A binder to this site on a DUF3617 family protein from Oxalobacteraceae faces a mixed chemical problem. Loops expose backbone groups that need hydrogen bonds, while nonpolar patches lie among acidic and basic side chains that are costly to bury without partners.

Target sequence: MQKILGLLLGATALLSLAYAKDNIGWTWEYKPFKGAYLIYSGELGEQEAPTQNDRKLAIEVTGKLARDMFDSMSPDFKPTCSNEKGDRDRRKGNLYCTYHIGEEYRCFIGLNLRTGKSIGAASC

Starting binder: DAYVYVNGRRVRVDDDGRFRFDNRYVVERVPLREDDGYTQALVRIVRYDDDGREDEVVSIFVFDVRVRDGVVRFNVYIDDDVYEFDIPLSVLQ

The two are predicted to dock like this:
């Protein structure tokens, strides 16, 4: 009884310390990020100029935000899009992130601006 | 004759630059473009039903393809299936 309770309390404390360590330097302020965007109509691979009735947003994110997104989207998804050794992909619904060894993290966020719903912004 | 590889199998490319895989899919085009140091592939695939009629178009945008030894390689996901494409640059030009 006491040994089991001590192990549970110790495990909880270790998880709490790991979580606190991940949040060192965290603030509630909004931060700028690096990225690019496209507003378009049609489908991925056949994007055209947006129209009144078909208007979609695709955002490519890099840098710290992409890394933070990637780290939040475990586990890795296999096989990867590139099929390159050392590359890693992660997906959650329509969110798609990649890691290219020796380069950096990149994430893609898509929205249908007519409905507000999540859509894909890159695929393979 | 020009060829690509799909899942390691050699596939003939016709005079219009199209190729068929998995009996029911035809890749109509794979244009590449450069954007700020990235090579991007826009892939249009037509699926045919059992009667040989066009059933669906699968449009794919691969943001960052890699070229190794004159070959473009990437995976394509259609439903639960994964297809590895190996496409010589000479086929795309």

Every structure and outcome here comes from computational prediction, with nothing measured in an assay. Each mutant is made from the reference, the best design so far, and ranked against it.

## Mutant 1

What do Y38→R + I60→S do to the starting binder?

Predicted binding is essentially unchanged, and the reference stays. In the binder's strands, R38 still lies against target R106, though like charges replace a hydrogen bond, and S60 touches target C124 but no longer S123. Binder R29 also loses its salt bridge to target E46. The contacts do not explain this tolerance.

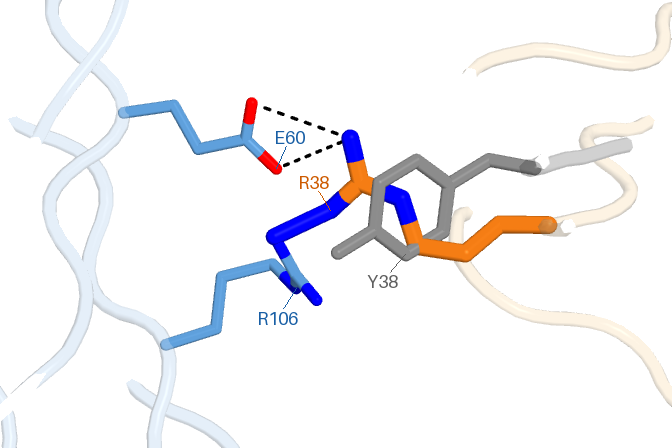
Y38→R near target E60 and R106, with the old side chain gray, the new one orange and target residues blue. Throughout, dashed lines are the polar contacts of just the one model drawn; the discussion ignores those that don't recur across predictions.

## Mutant 2

How does F63→L + N75→W fare?

The predicted effect is strongly negative. In the reference, binder loop residue F63 rests against target E60, R106 and F108, while strand residue N75 hydrogen-bonds to the backbone of target T80 and C81. The mutant cannot be placed reliably, and neither replacement can be blamed alone.

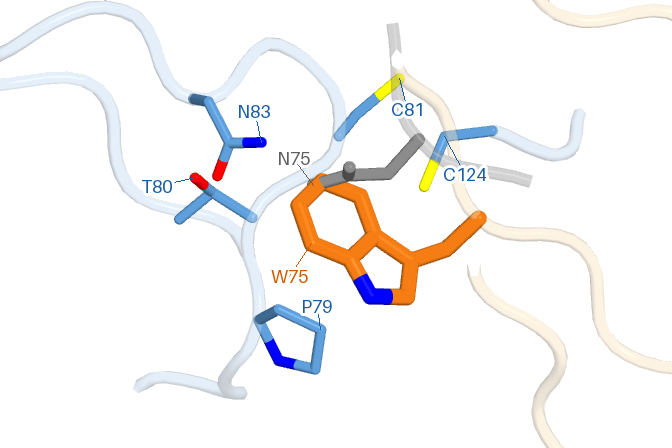
N75→W near target T80, C81 and N83.

## Mutant 3

What follows from F74→V?

Predicted binding is reduced. Binder F74, in a strand, only grazes target C81 and S82, yet valine leaves the binding geometry uncertain. The ring may support the binder's own fold.

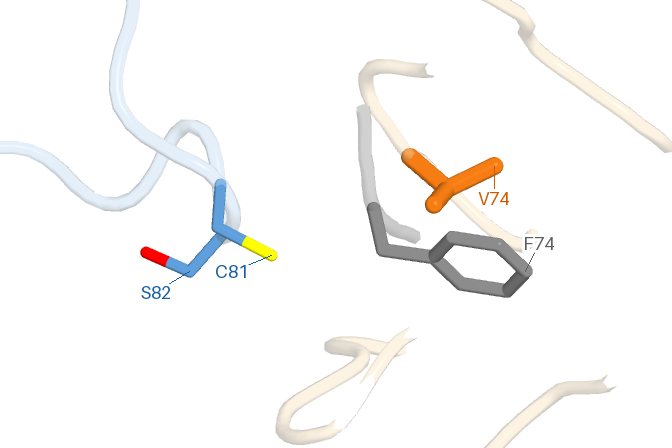
F74→V beside target C81 and S82.

## Mutant 4

What about F74→W + N75→G?

The pair is predicted to be very harmful, and no dependable complex emerges. Glycine removes the side chain that bonded to target T80's backbone and may loosen the strand, while tryptophan may crowd its neighbours. Either could be responsible.

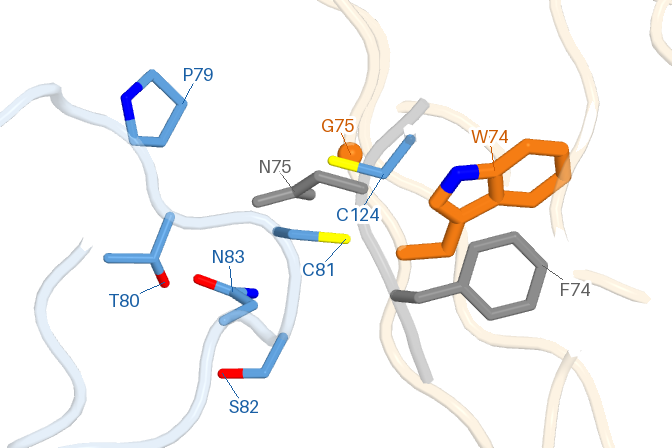
F74→W + N75→G overlaid on the reference pose, near target T80, C81 and S82.

## Mutant 5

How does the binder respond to Y38→E?

Predicted binding is sharply reduced. The tyrosine lay against target R106 and hydrogen-bonded to it. Glutamate might seem a natural partner for that arginine, but the mutant has no trustworthy placement, so simple charge matching does not explain the result.

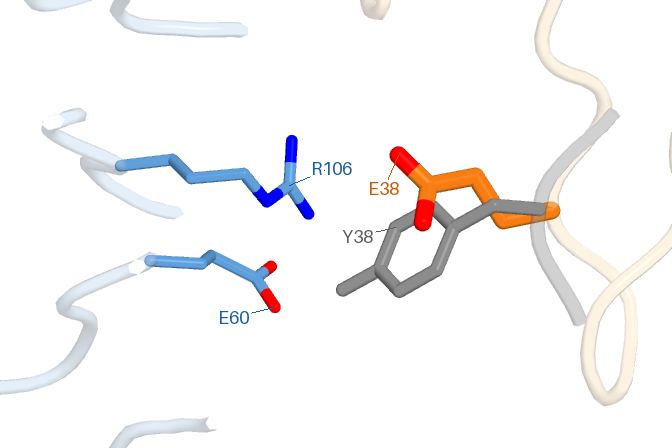
Y38→E overlaid on the reference pose, near target E60 and R106.

## Mutant 6

What does F63→P do in its binder loop?

It is predicted to be helpful, and this mutant becomes the reference. Proline keeps contact with target F108, trades packing against E60 and R106 for Y96 and A122, and makes a backbone hydrogen bond to R106. Binder Y38 loses its own bond to that arginine. The compact, rigid ring plausibly fits this nonpolar patch and steadies the loop.

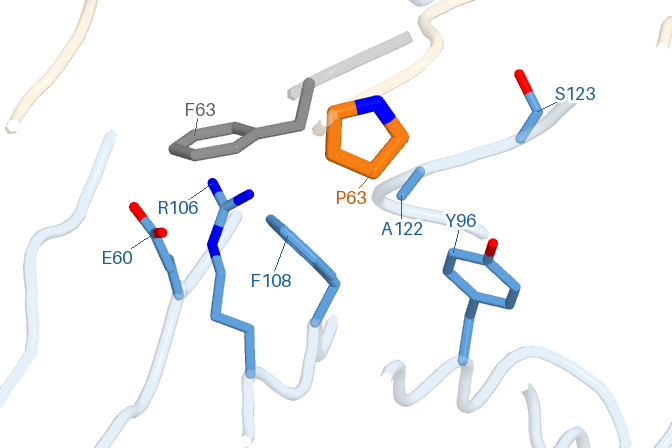
F63→P among target Y96, R106, F108 and A122.

## Mutant 7

What is the effect of Y77→R?

The predicted effect is strongly negative. This binder strand position keeps its backbone pairing with target C124, but loses the ring's packing against target F77, P79 and C124 and a hydrogen bond to P79's backbone. A flexible, charged chain seems a poor cover for this nonpolar surface.

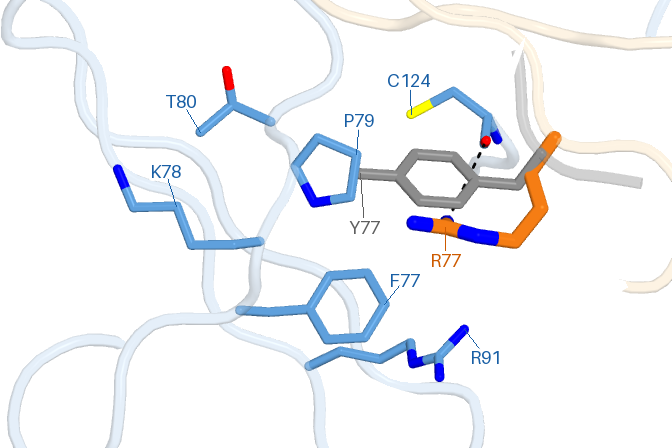
Y77→R near target F77, P79 and C124.

## Mutant 8

How does P63→H + D64→T compare?

Predicted binding is reduced. Of proline's target contacts, histidine retains only F108. Binder T64 hydrogen-bonds to target R106, which aspartate merely brushed. Lost packing may outweigh that gain, though the replacements are not tested separately.

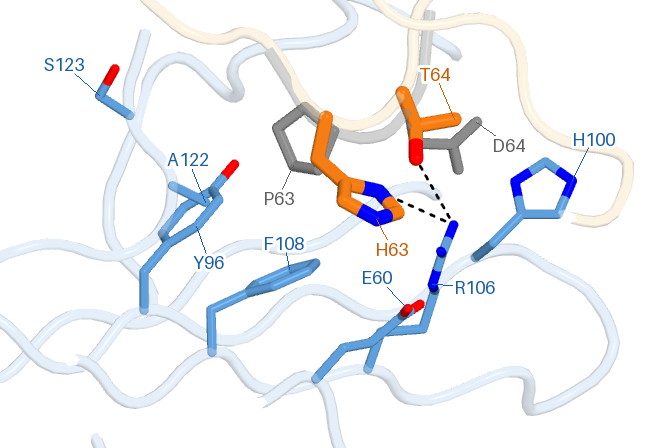
P63→H + D64→T near target Y96, R106, F108 and A122.

## Mutant 9

What happens with R29→Y?

It is predicted to be harmful. Arginine reached from a binder strand to form a salt bridge with target E46, whereas tyrosine finds no lasting partner. Less positive charge near that acid is a plausible cause.

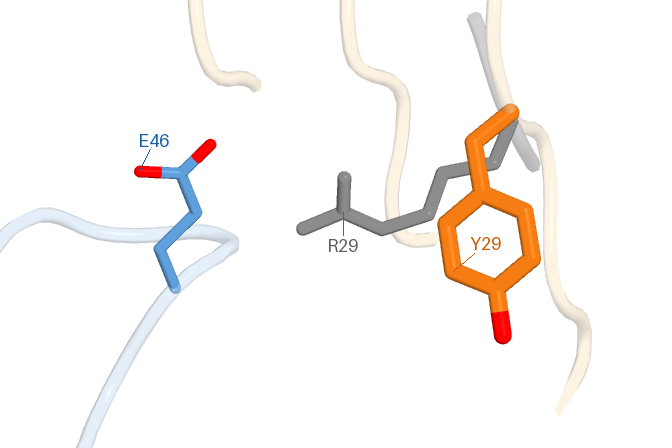
R29→Y near target E46.

## Mutant 10

What does Y38→R do alone, with binder P63 in place?

It is predicted to be harmless, but is not carried forward. Arginine lies against target R106 as tyrosine did, despite the like charge, and binder S59 shifts from target E46 to E43 and G45. Preserved packing may account for the tolerance.

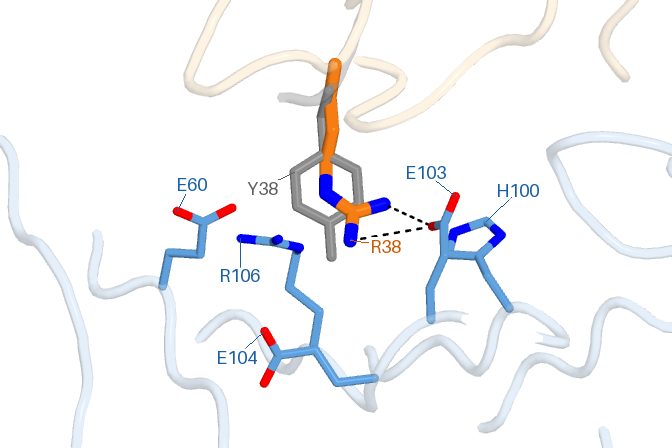
Y38→R near target E104 and R106.

## Mutant 11

Where does V62→Y + R68→H rank?

Predicted binding is greatly reduced, with no reliable arrangement of the complex. From the reference's strands, V62 touches target C124 and R68 forms a salt bridge with target E84. Crowding by tyrosine or loss of charge with histidine could each contribute.

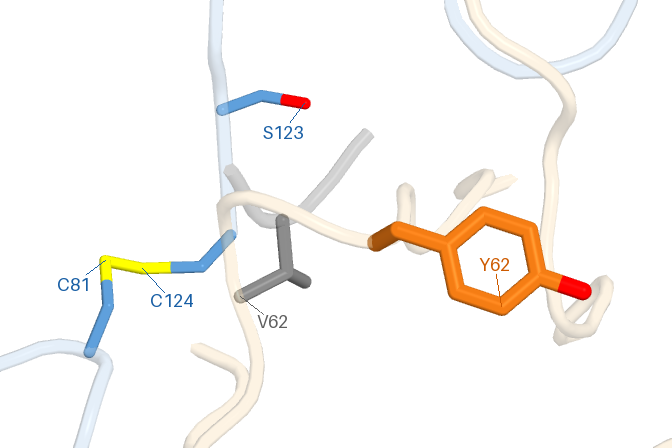
V62→Y overlaid on the reference pose, near target C81, S123 and C124.

## Mutant 12

What comes of L42→V + Y77→E?

The pair is predicted to be very harmful and leaves the binder's placement unresolved. Binder L42 sat against target G45, and Y77 covered target F77, P79 and C124. A charge at binder position 77 again looks unsuitable, although the shorter valine may share the blame.

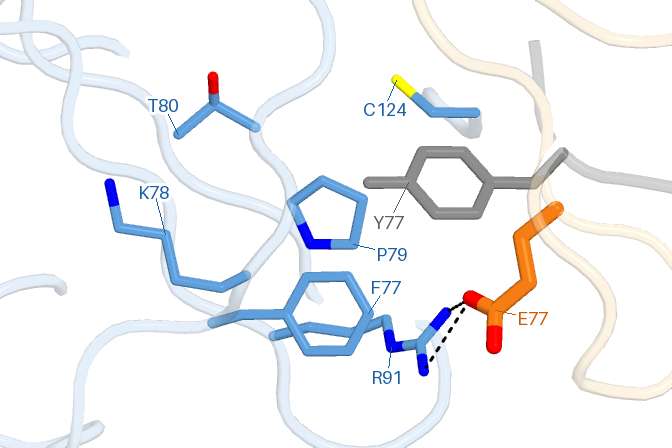
Y77→E near target F77, P79 and C124.

## Mutant 13

How does R44→N fare?

The predicted effect is negative. Asparagine still touches target E46 from its strand but cannot form arginine's salt bridge, and binder S59 loses its hydrogen bond to the same acid. This suggests that charge matters here beyond simple contact.

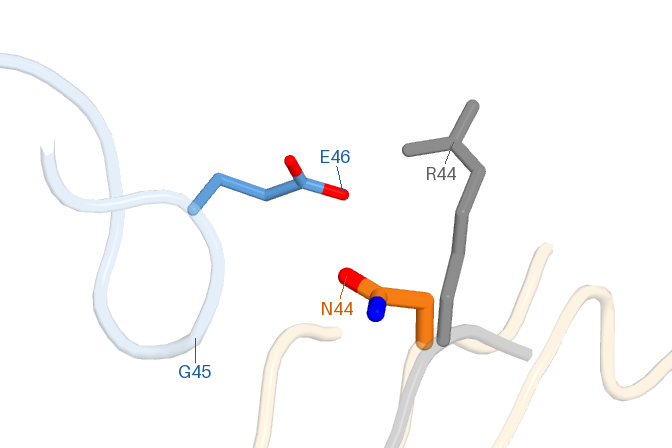
R44→N beside target G45 and E46.

## Mutant 14

What do I60→S + F61→N do to their binder strand?

Predicted binding is reduced. Serine only skims the target where isoleucine met target S123 and C124. Asparagine keeps target L44 and the backbone pairing with S123, exchanging A122 packing for a hydrogen bond to A121's backbone. Reduced nonpolar coverage is a likely cost, and serine's tolerance in mutant 1 points tentatively to F61→N or the combination.

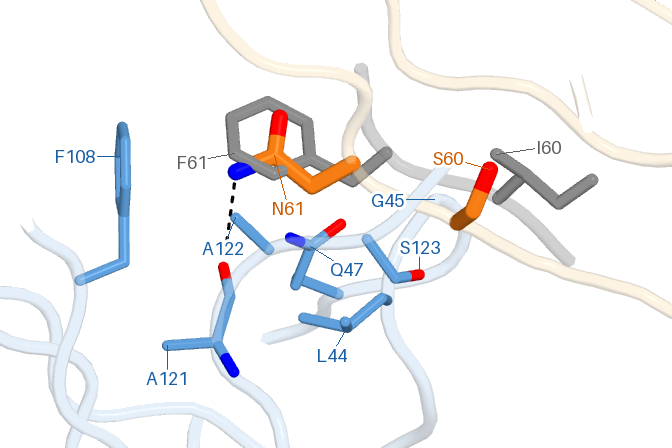
I60→S + F61→N near target L44, A121, A122 and S123.

## Mutant 15

What follows from D36→R?

The predicted effect is positive, making this the reference. Aspartate had no stable target contact from its loop, while arginine reaches target A36 and forms a salt bridge with target E60, apparently outweighing repulsion from target R106. Binder D35 also ceases to crowd that glutamate, and binder R33 gains a hydrogen bond to target Q47.

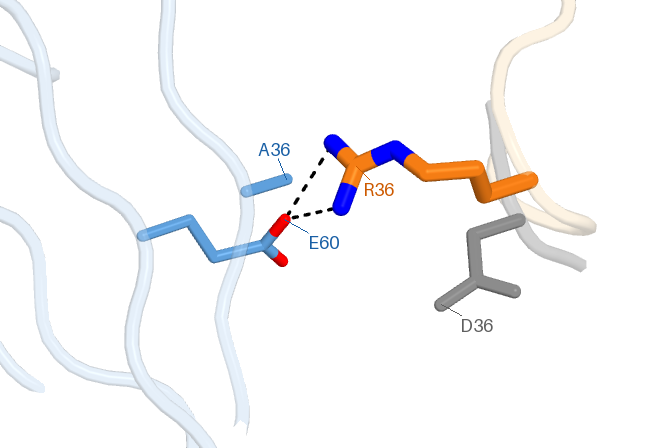
D36→R near target A36 and E60.

## Mutant 16

How does F61→L + Y77→W compare?

Predicted binding is improved, and both replacements enter the reference. Leucine gives up target A122 but retains L44 and the backbone pairing with S123. Tryptophan loses the hydrogen bond to target P79, yet covers target K78 as well as F77, P79 and C124. Broader aromatic coverage may help, though neither replacement is isolated.

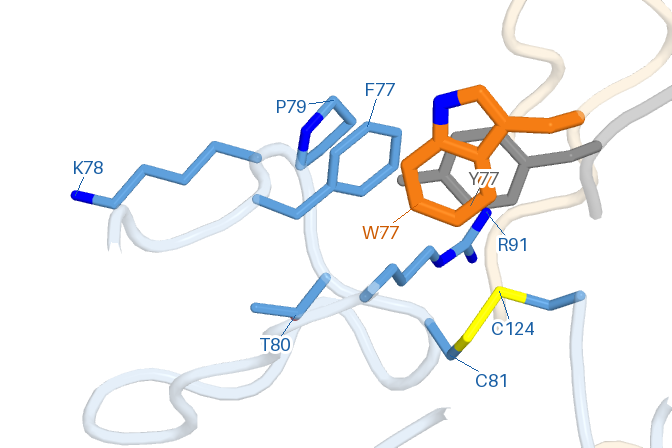
Y77→W near target F77, K78, P79 and C124.

## Mutant 17

What happens with I60→L + E84→L, both in binder strands?

The pair is predicted to be helpful and is carried forward. L60 touches target C124 as isoleucine did. L84 rests against target N83 instead of hydrogen-bonding to it, and binder N75 gains a bond to N83. That rearrangement may be favourable, but the credit belongs to the pair.

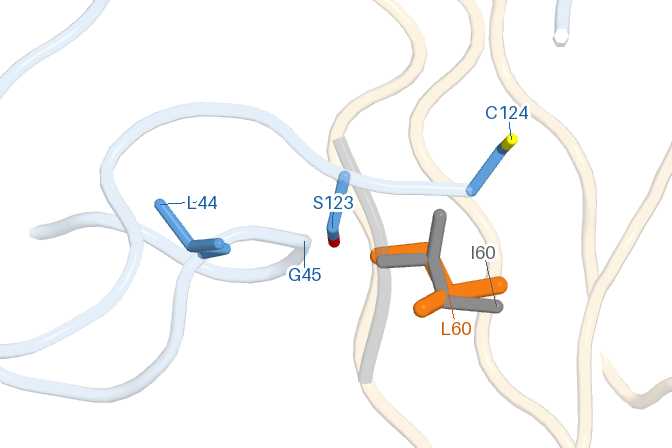
I60→L near target S123 and C124.

## What the target wants

The best design overall carries D36→R + I60→L + F61→L + F63→P + Y77→W + E84→L. It ranks far above the start, with a confidently predicted interface.

Final binder: DAYVYVNGRRVRVDDDGRFRFDNRYVVERVPLREDRGYTQALVRIVRYDDDGREDEVVSLLVPDVRVRDGVVRFNVWIDDDVYLFDIPLSVLQ

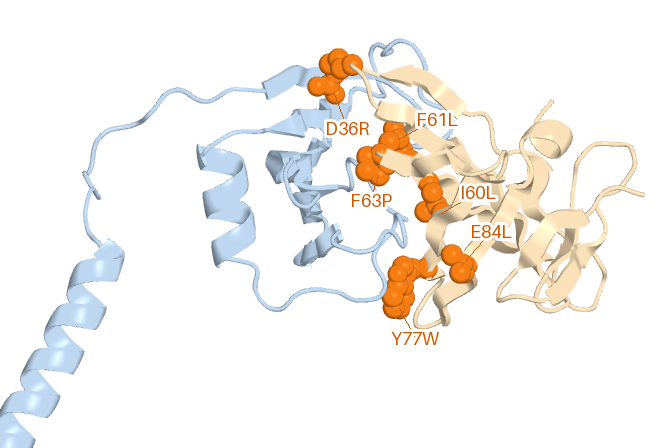
The final complex, with the target pale blue, the binder pale orange and side chains that differ from the start as orange spheres.

The predictions favor binder strands that pair with the backbone of target C81, S123 and C124, surrounded by nonpolar side chains. On the binder, that means a large aromatic at 77, leucines at 60, 61 and 84, and proline at 63 against target Y96, F108 and A122. Binder N75 supplies polar links, while arginines at 36, 44, 66 and 68 meet target acids E60, E46, E84 and D87.

They disfavor a charge at binder position 77, glutamate at 38, valine at 74, polar residues at both 60 and 61, and the neutral replacements tried for R29 and R44.